# Substitutions in a minibinder against restriction endonuclease subunit S

The target is bacterial restriction endonuclease subunit S, possibly a single domain of it.

Target sequence: MLRLKDICQLTDGEKRNGKGICLDAKFLRGKSSETIIEKGRFVYAGDNIILVDGENSGEVFSIPQDGYMGSTFKQLWLSSVMWKPYILAFILFYKEALRNSKRGAAIPHLNKDLFYKLPIGIPPLSEQQRITCQINNLFQLIK

Starting binder: DKLYQLRNKMIKLVGAFKNGDYDLEETGKQLKEIMKEAEKYIKDPKLRNAYLLILFALIFLAISGAYSKEDFEELIEEAKEILKEV

Folding the sequences together gives this model.
Amino acid sequence: MLRLKDICQLTDGEKRNGKGICLDAKFLRGKSSETIIEKGRFVYAGDNIILVDGENSGEVFSIPQDGYMGSTFKQLWLSSVMWKPYILAFILFYKEALRNSKRGAAIPHLNKDLFYKLPIGIPPLSEQQRITCQINNLFQLIK
Amino acid sequence: DKLYQLRNKMIKLVGAFKNGDYDLEETGKQLKEIMKEAEKYIKDPKLRNAYLLILFALIFLAISGAYSKEDFEELIEEAKEILKEV
Repeated sequence: MLRLKDICQLTDGEKRNGKGICLDAKFLRGKSSETIIEKGRFVYAGDNIILVDGENSGEVFSIPQDGYMGSTFKQLWLSSVMWKPYILAFILFYKEALRNSKRGAAIPHLNKDLFYKLPIGIPPLSEQQRITCQINNLFQLIK
Repeated sequence: DKLYQLRNKMIKLVGAFKNGDYDLEETGKQLKEIMKEAEKYIKDPKLRNAYLLILFALIFLAISGAYSKEDFEELIEEAKEILKEV
């Protein structure tokens, strides 16, 4: 039985100097215009990042363009042995449950140690596709 | 005692879904109820978070359909062990 730690990691991106776009949550949701900053933790288009602080902890973003990720994120490295939408559906599935259960005054935070220990299977690709579809349907039912 | 009852509800839900006793709609309904009970009865946010993460991981694995009865029982025991760490 694999654990999430075997197929994914939360990392800090590449420390870099130079001009780059700030990829904070407001920008990634389309709620702010571009901001250029001069240094930070760099990520590339196609990478994934996950919110680890705030009301929406556990939300995953696919990076649309190179730039510096905001301080409330970690880079989400995913093993190439998995079909990416399958892993993301799994992570998004538990994120929705966590967000719903944390309604209240306290600021939610991703439990990284527990996240890494979660069991996950590696079925054939056709099964990964089927499972992803069922998970997405279940998300619609529990909204 | 409420925590034990909630844990048993989680195990029952996962089993019912895996066995085909619940369709996806009933699974979603029961999942929402367990989420509400967890928020009501588990005050420690870290413990509540652990319970919900384990529940959703078990449902995800049950949807996979790839595991035998023995594998599923092993996954349930692993989930119980993970819950003890919180």

All structures and binding effects here are computed predictions, not experimental measurements.

## 1. N49Y and L53K

Both positions lay in binder helix 3, where N49 touched target L98 and L53 rested against target Y94 and L114. Predicted binding was sharply reduced, and the variant could not be placed reliably. Lysine may have put a charge into a hydrophobic contact, though the bulky tyrosine could also have been responsible.

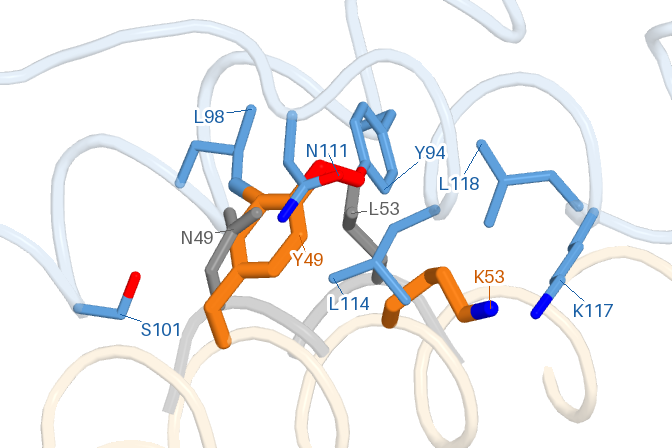
N49Y and L53K near target Y94, L98 and L114, with old side chains gray, new ones orange and target residues blue. The close-ups each come from a single predicted structure, whose polar contacts are dashed; a bond that most other predictions lack is treated as absent in the text.

## 2. E39R and A50R

Binder E39, in helix 2, grazed target N100, S101 and R103, while A50, in helix 3, only just reached target L114. The modelled interface improved, and this variant became the parent sequence. R39 hydrogen-bonded to target N100, despite lying near the like-charged R103, and R50 lay against target L114. Longer side chains plausibly bridged gaps, but neither was tested alone.

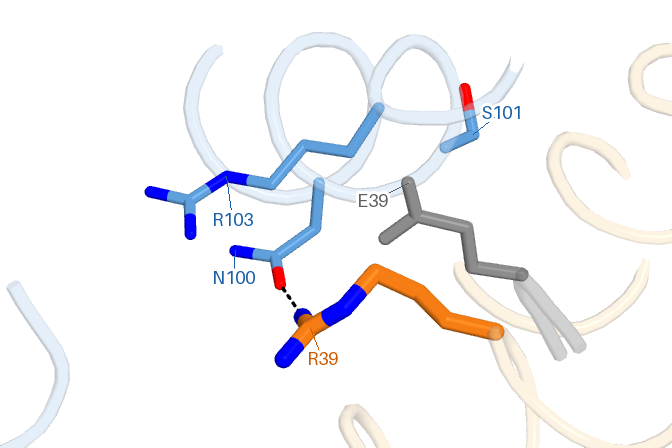
E39R beside target N100, S101 and R103.

## 3. K32E and F56Y

Binder K32, in helix 2, touched target I142, and F56, in helix 3, sat against target F93, E96, A97 and I142. The result was a large predicted loss, with no dependable binding mode. Either the charge reversal or a hydroxyl in a mostly nonpolar site could have caused it.

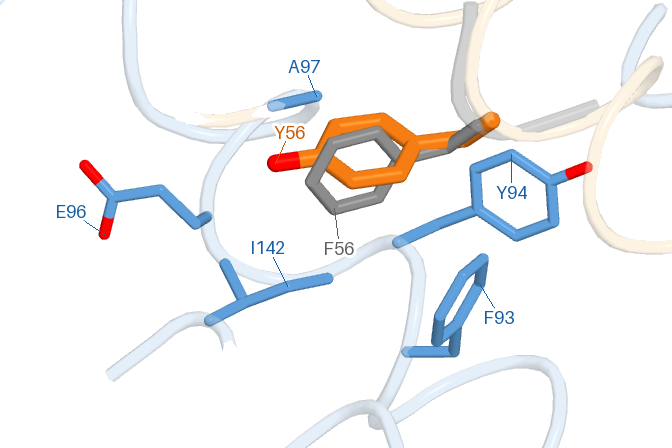
F56Y among target F93, Y94, E96, A97 and I142.

## 4. F60Y

Binder F60, in helix 3, nestled among target Y86, F90, I120, I131 and I135. Predicted affinity was higher, and Y60 joined the parent sequence. The ring kept most of its hydrophobic contacts while adding hydrogen bonds to target Y86 and the G121 backbone. The pocket apparently suited a hydroxyl because it offered polar partners.

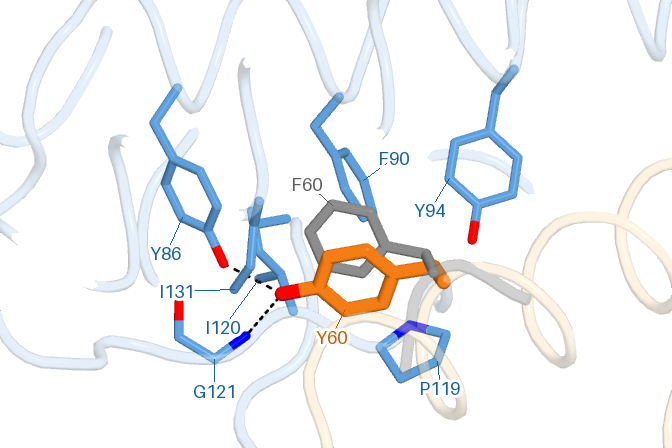
F60Y with target Y86, F90, G121 and I131.

## 5. L24V

Binder L24, in helix 2, touched target N137 and L138. Predicted binding was essentially unchanged, so leucine stayed. Valine reached only L138, which binder T27 now also touched, suggesting that this position tolerated a shorter side chain.

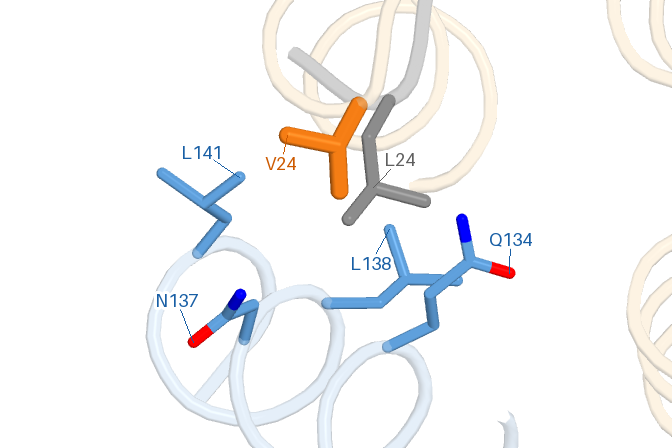
L24V near target N137 and L138.

## 6. N49Y and F56V

Binder N49 now just brushed target A97, L98 and N100, while F56 contacted target F93, Y94, A97 and I142. Predicted affinity was far lower, and no credible complex emerged. Valine probably underfilled the ring's site, but N49Y had also featured in the loss in variant 1.

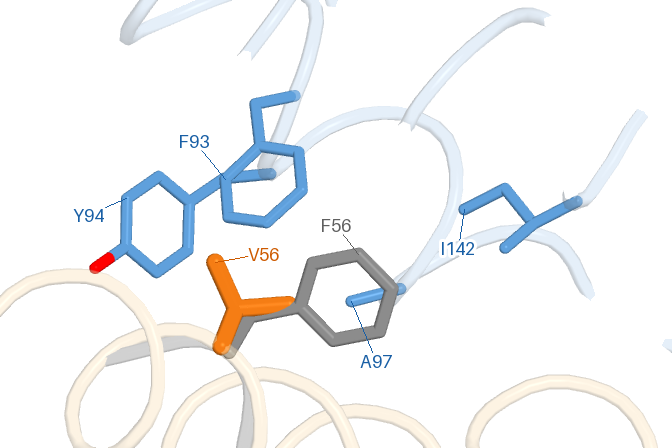
F56V laid onto the parent's pose, beside target F93, Y94, A97 and I142.

## 7. A57E and D71E

Binder A57, in helix 3, touched target P119 and made a backbone hydrogen bond to target Y94. D71, in helix 4, skimmed target M1. The pair gave a predicted gain, and both entered the parent sequence.

E57 lay against target Y94 and P119, whereas E71 had no lasting target contact. Elsewhere, binder R39 formed a salt bridge with target E96, and binder P45 reached target S101. These added contacts may explain the gain, but neither substitution was isolated.

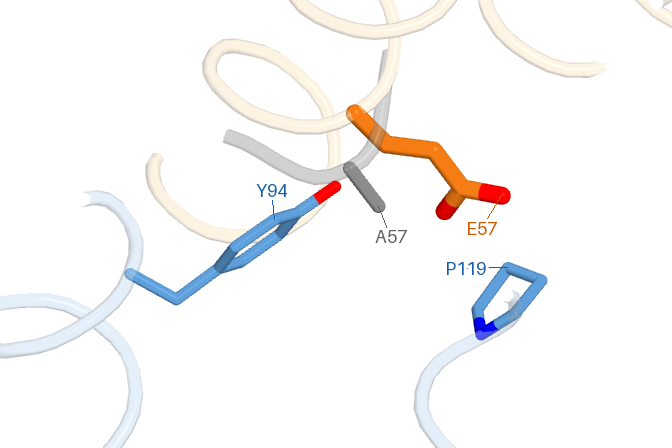
A57E next to target Y94 and P119.

## 8. N49Q and L52I

In helix 3, binder N49 hydrogen-bonded to the backbone of target R99, and L52 leaned on target E96. The modelled interface deteriorated. Q49 touched target S101, I52 touched target A97 and S101, and binder R39 traded its salt bridge for hydrogen bonds to target N100. That rearrangement may have cost more than it returned.

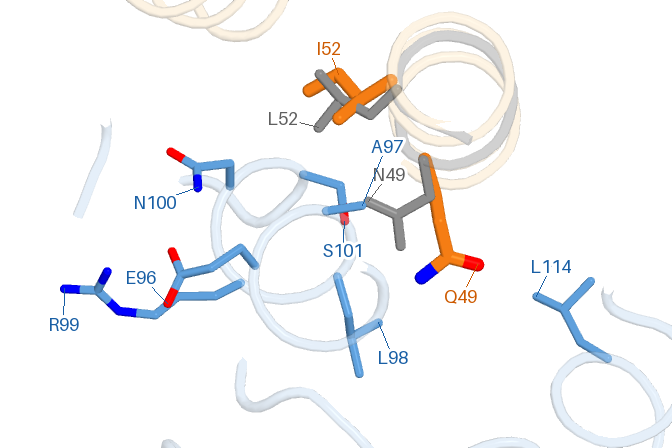
N49Q and L52I near target E96, A97, R99 and S101.

## 9. R39L and E57P

Binder R39 held the salt bridge to target E96, and E57 contacted target Y94 and P119. Predicted binding fell steeply, leaving the binder's placement uncertain. Leucine cannot form that bridge and proline tends to break helices, so either could have contributed.

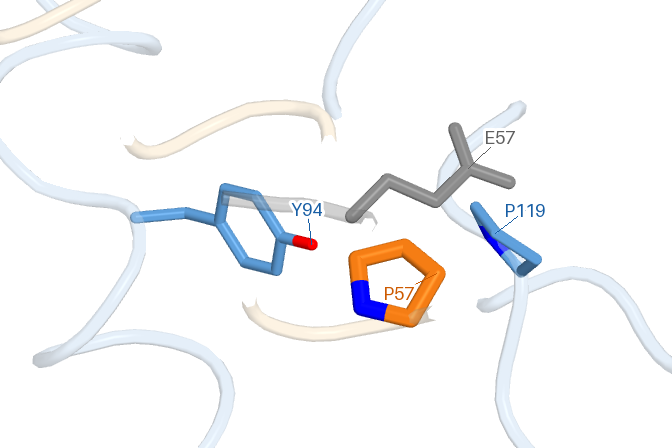
E57P beside target Y94 and P119.

## 10. K32S and F56Y

Binder K32 lay against target I142, and F56 against target F93, Y94, A97 and I142. The predicted loss was large. S32 scarcely reached target L141 and I142, while Y56 kept the ring's contacts and added target E96. Losing lysine's long aliphatic stem or burying a hydroxyl might explain it. As in variant 3, both positions changed together.

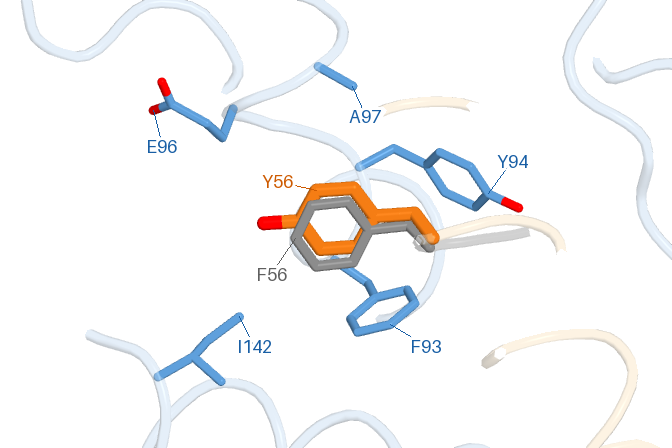
F56Y surrounded by target F93, Y94, E96, A97 and I142.

## 11. K32I and D44E

Binder K32 contacted target I142, and D44, in a loop, made glancing contact with target R103. Predicted affinity dropped heavily, with no trustworthy pose. Since D44E was conservative, suspicion fell on replacing the flexible lysine with a branched residue, though this remained an inference.

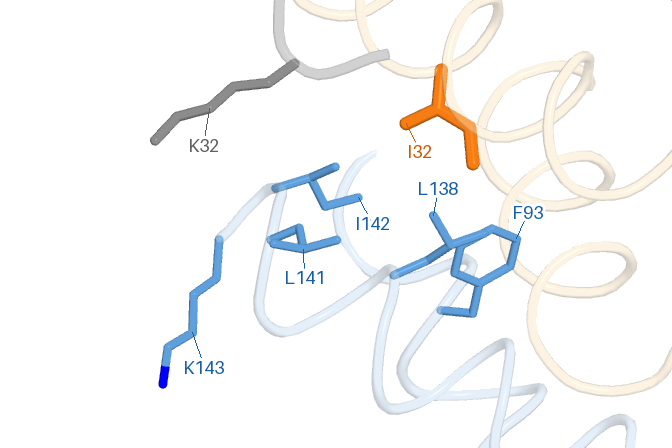
K32I laid onto the parent's pose, near target L138, L141, I142 and K143.

## 12. L24T and N49W

Binder L24 touched target Q134, N137 and L138, and N49 bonded to the target R99 backbone. Predicted binding was reduced. T24 retained only L138, while W49 contacted target A97 and L114 and hydrogen-bonded to the A97 backbone. Binder P45, L52 and E57 each lost a contact, perhaps displaced by the indole, although the more polar T24 may also have mattered.

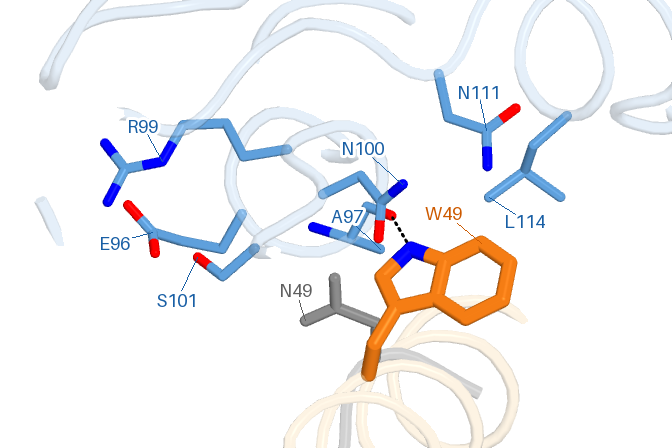
N49W near target A97, R99 and L114.

## 13. F56M

Binder F56 spanned target F93, Y94, A97 and I142. Predicted affinity held about level, and the parent sequence kept phenylalanine. Methionine contacted only F93 and Y94, suggesting that a sizeable hydrophobic side chain could suffice without being aromatic.

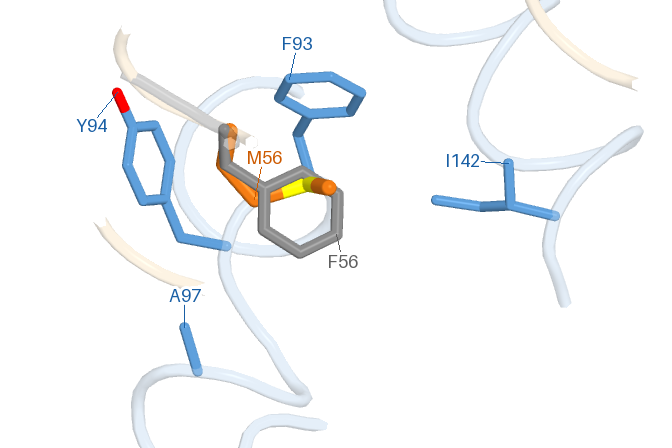
F56M with target F93, Y94, A97 and I142.

## 14. Y60H and I63R

Binder Y60 occupied the pocket by target F90, I131 and I135, bonding to Y86 and G121. I63, also in helix 3, touched target I131 and Q134 and made a backbone hydrogen bond to target R130.

The modelled interface deteriorated severely, and the binder adopted a different pose. H60 touched only target I131, and R63 formed a salt bridge with target E127. That bridge seemingly could not replace the lost hydrophobic packing and hydrogen bonds.

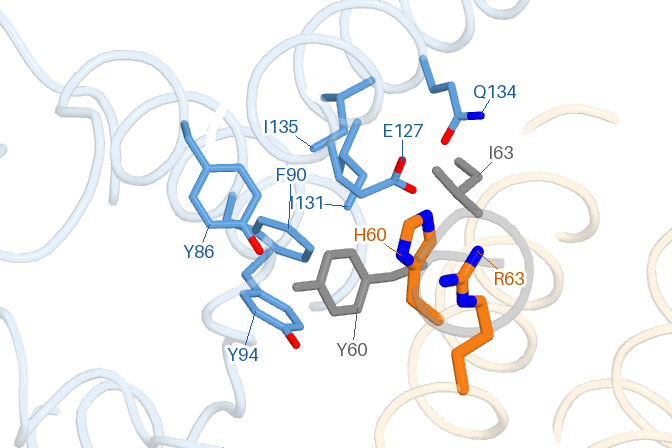
Y60H and I63R near target Y86, F90, E127 and I131.

## 15. N49Q

This substitution revisited binder N49, the partner of the target R99 backbone. Predicted binding was about the same, so asparagine remained. Q49 hydrogen-bonded to target N111 and the backbone of A97, L98 and R99, and touched L114. Binder L52 and E57 each lost a contact, possibly offsetting this. The result suggested that the loss in variant 8 came from L52I or the combination.

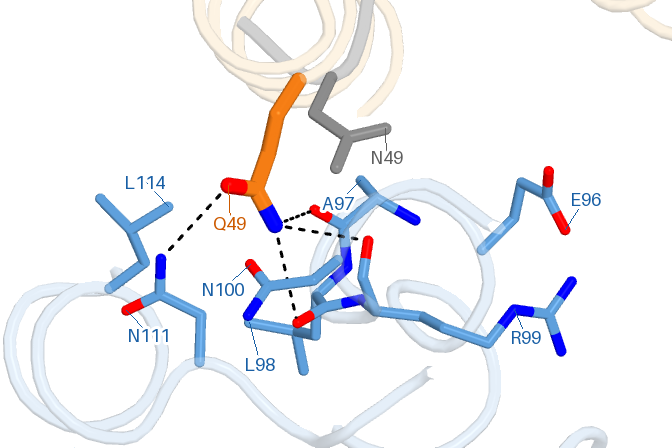
N49Q among target A97, L98, R99, N111 and L114.

## 16. K32V and I63V

Binder K32 met target I142, while I63 contacted target R130, I131 and Q134. A major predicted loss followed, without a convincing complex. Both side chains became shorter and may have fallen short of their partners.

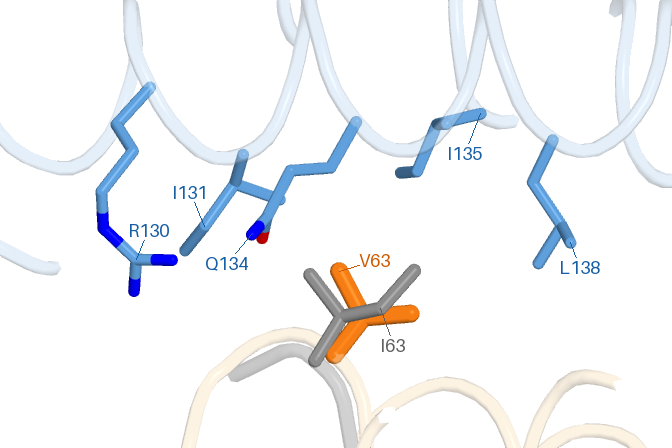
I63V near target R130, I131 and Q134.

## 17. G28R and I63V

Binder G28, in helix 2, lay at the fringe of target L138, L141 and I142, and I63 again contacted target R130, I131 and Q134. Predicted affinity was much lower. The pose shifted, R28 only grazed target L141, V63 had no stable contact, and binder L24 and T27 lost contacts. Arginine may have pushed the helices apart, but I63V was also shared with variant 16.

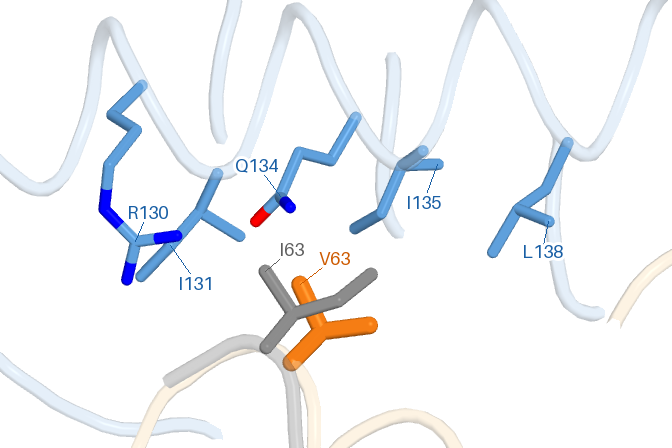
I63V beside target R130, I131, Q134 and I135.

## What the predictions favor

Variant 7 was the best overall, carrying E39R, A50R, A57E, F60Y and D71E. Its modelled interface was confident and greatly improved over the start.

Final binder: DKLYQLRNKMIKLVGAFKNGDYDLEETGKQLKEIMKEARKYIKDPKLRNRYLLILFELIYLAISGAYSKEEFEELIEEAKEILKEV

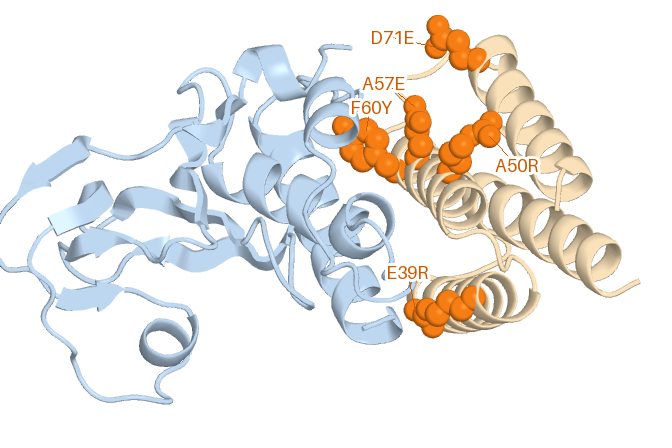
The final complex, with the target pale blue, the binder pale orange and side chains that differ from the start as orange spheres.

The predictions favor a largely hydrophobic face on binder helix 3. Position 60 prefers tyrosine, which fills the pocket at target F90, I131 and I135 and bonds to Y86 and G121. This was the only gain traced to a single substitution. Position 56 accepts phenylalanine or methionine against target F93 and Y94, flanked by binder L53, I59 and I63.

On binder helix 2, L31, K32 and M35 cover target I142, and position 24 accepts leucine or valine against target L138. At the polar edge, the favored design has binder R39 pairing with target E96, E57 lying on target Y94 and P119, and asparagine (or glutamine) at 49 bonding to the target backbone.

The predictions argue against replacing binder K32 or I63, and against aromatics at 49, isoleucine at 52, lysine at 53, tyrosine or valine at 56, proline at 57, histidine at 60 and arginine at 28. All of these were tested only in pairs, so each warning is tentative.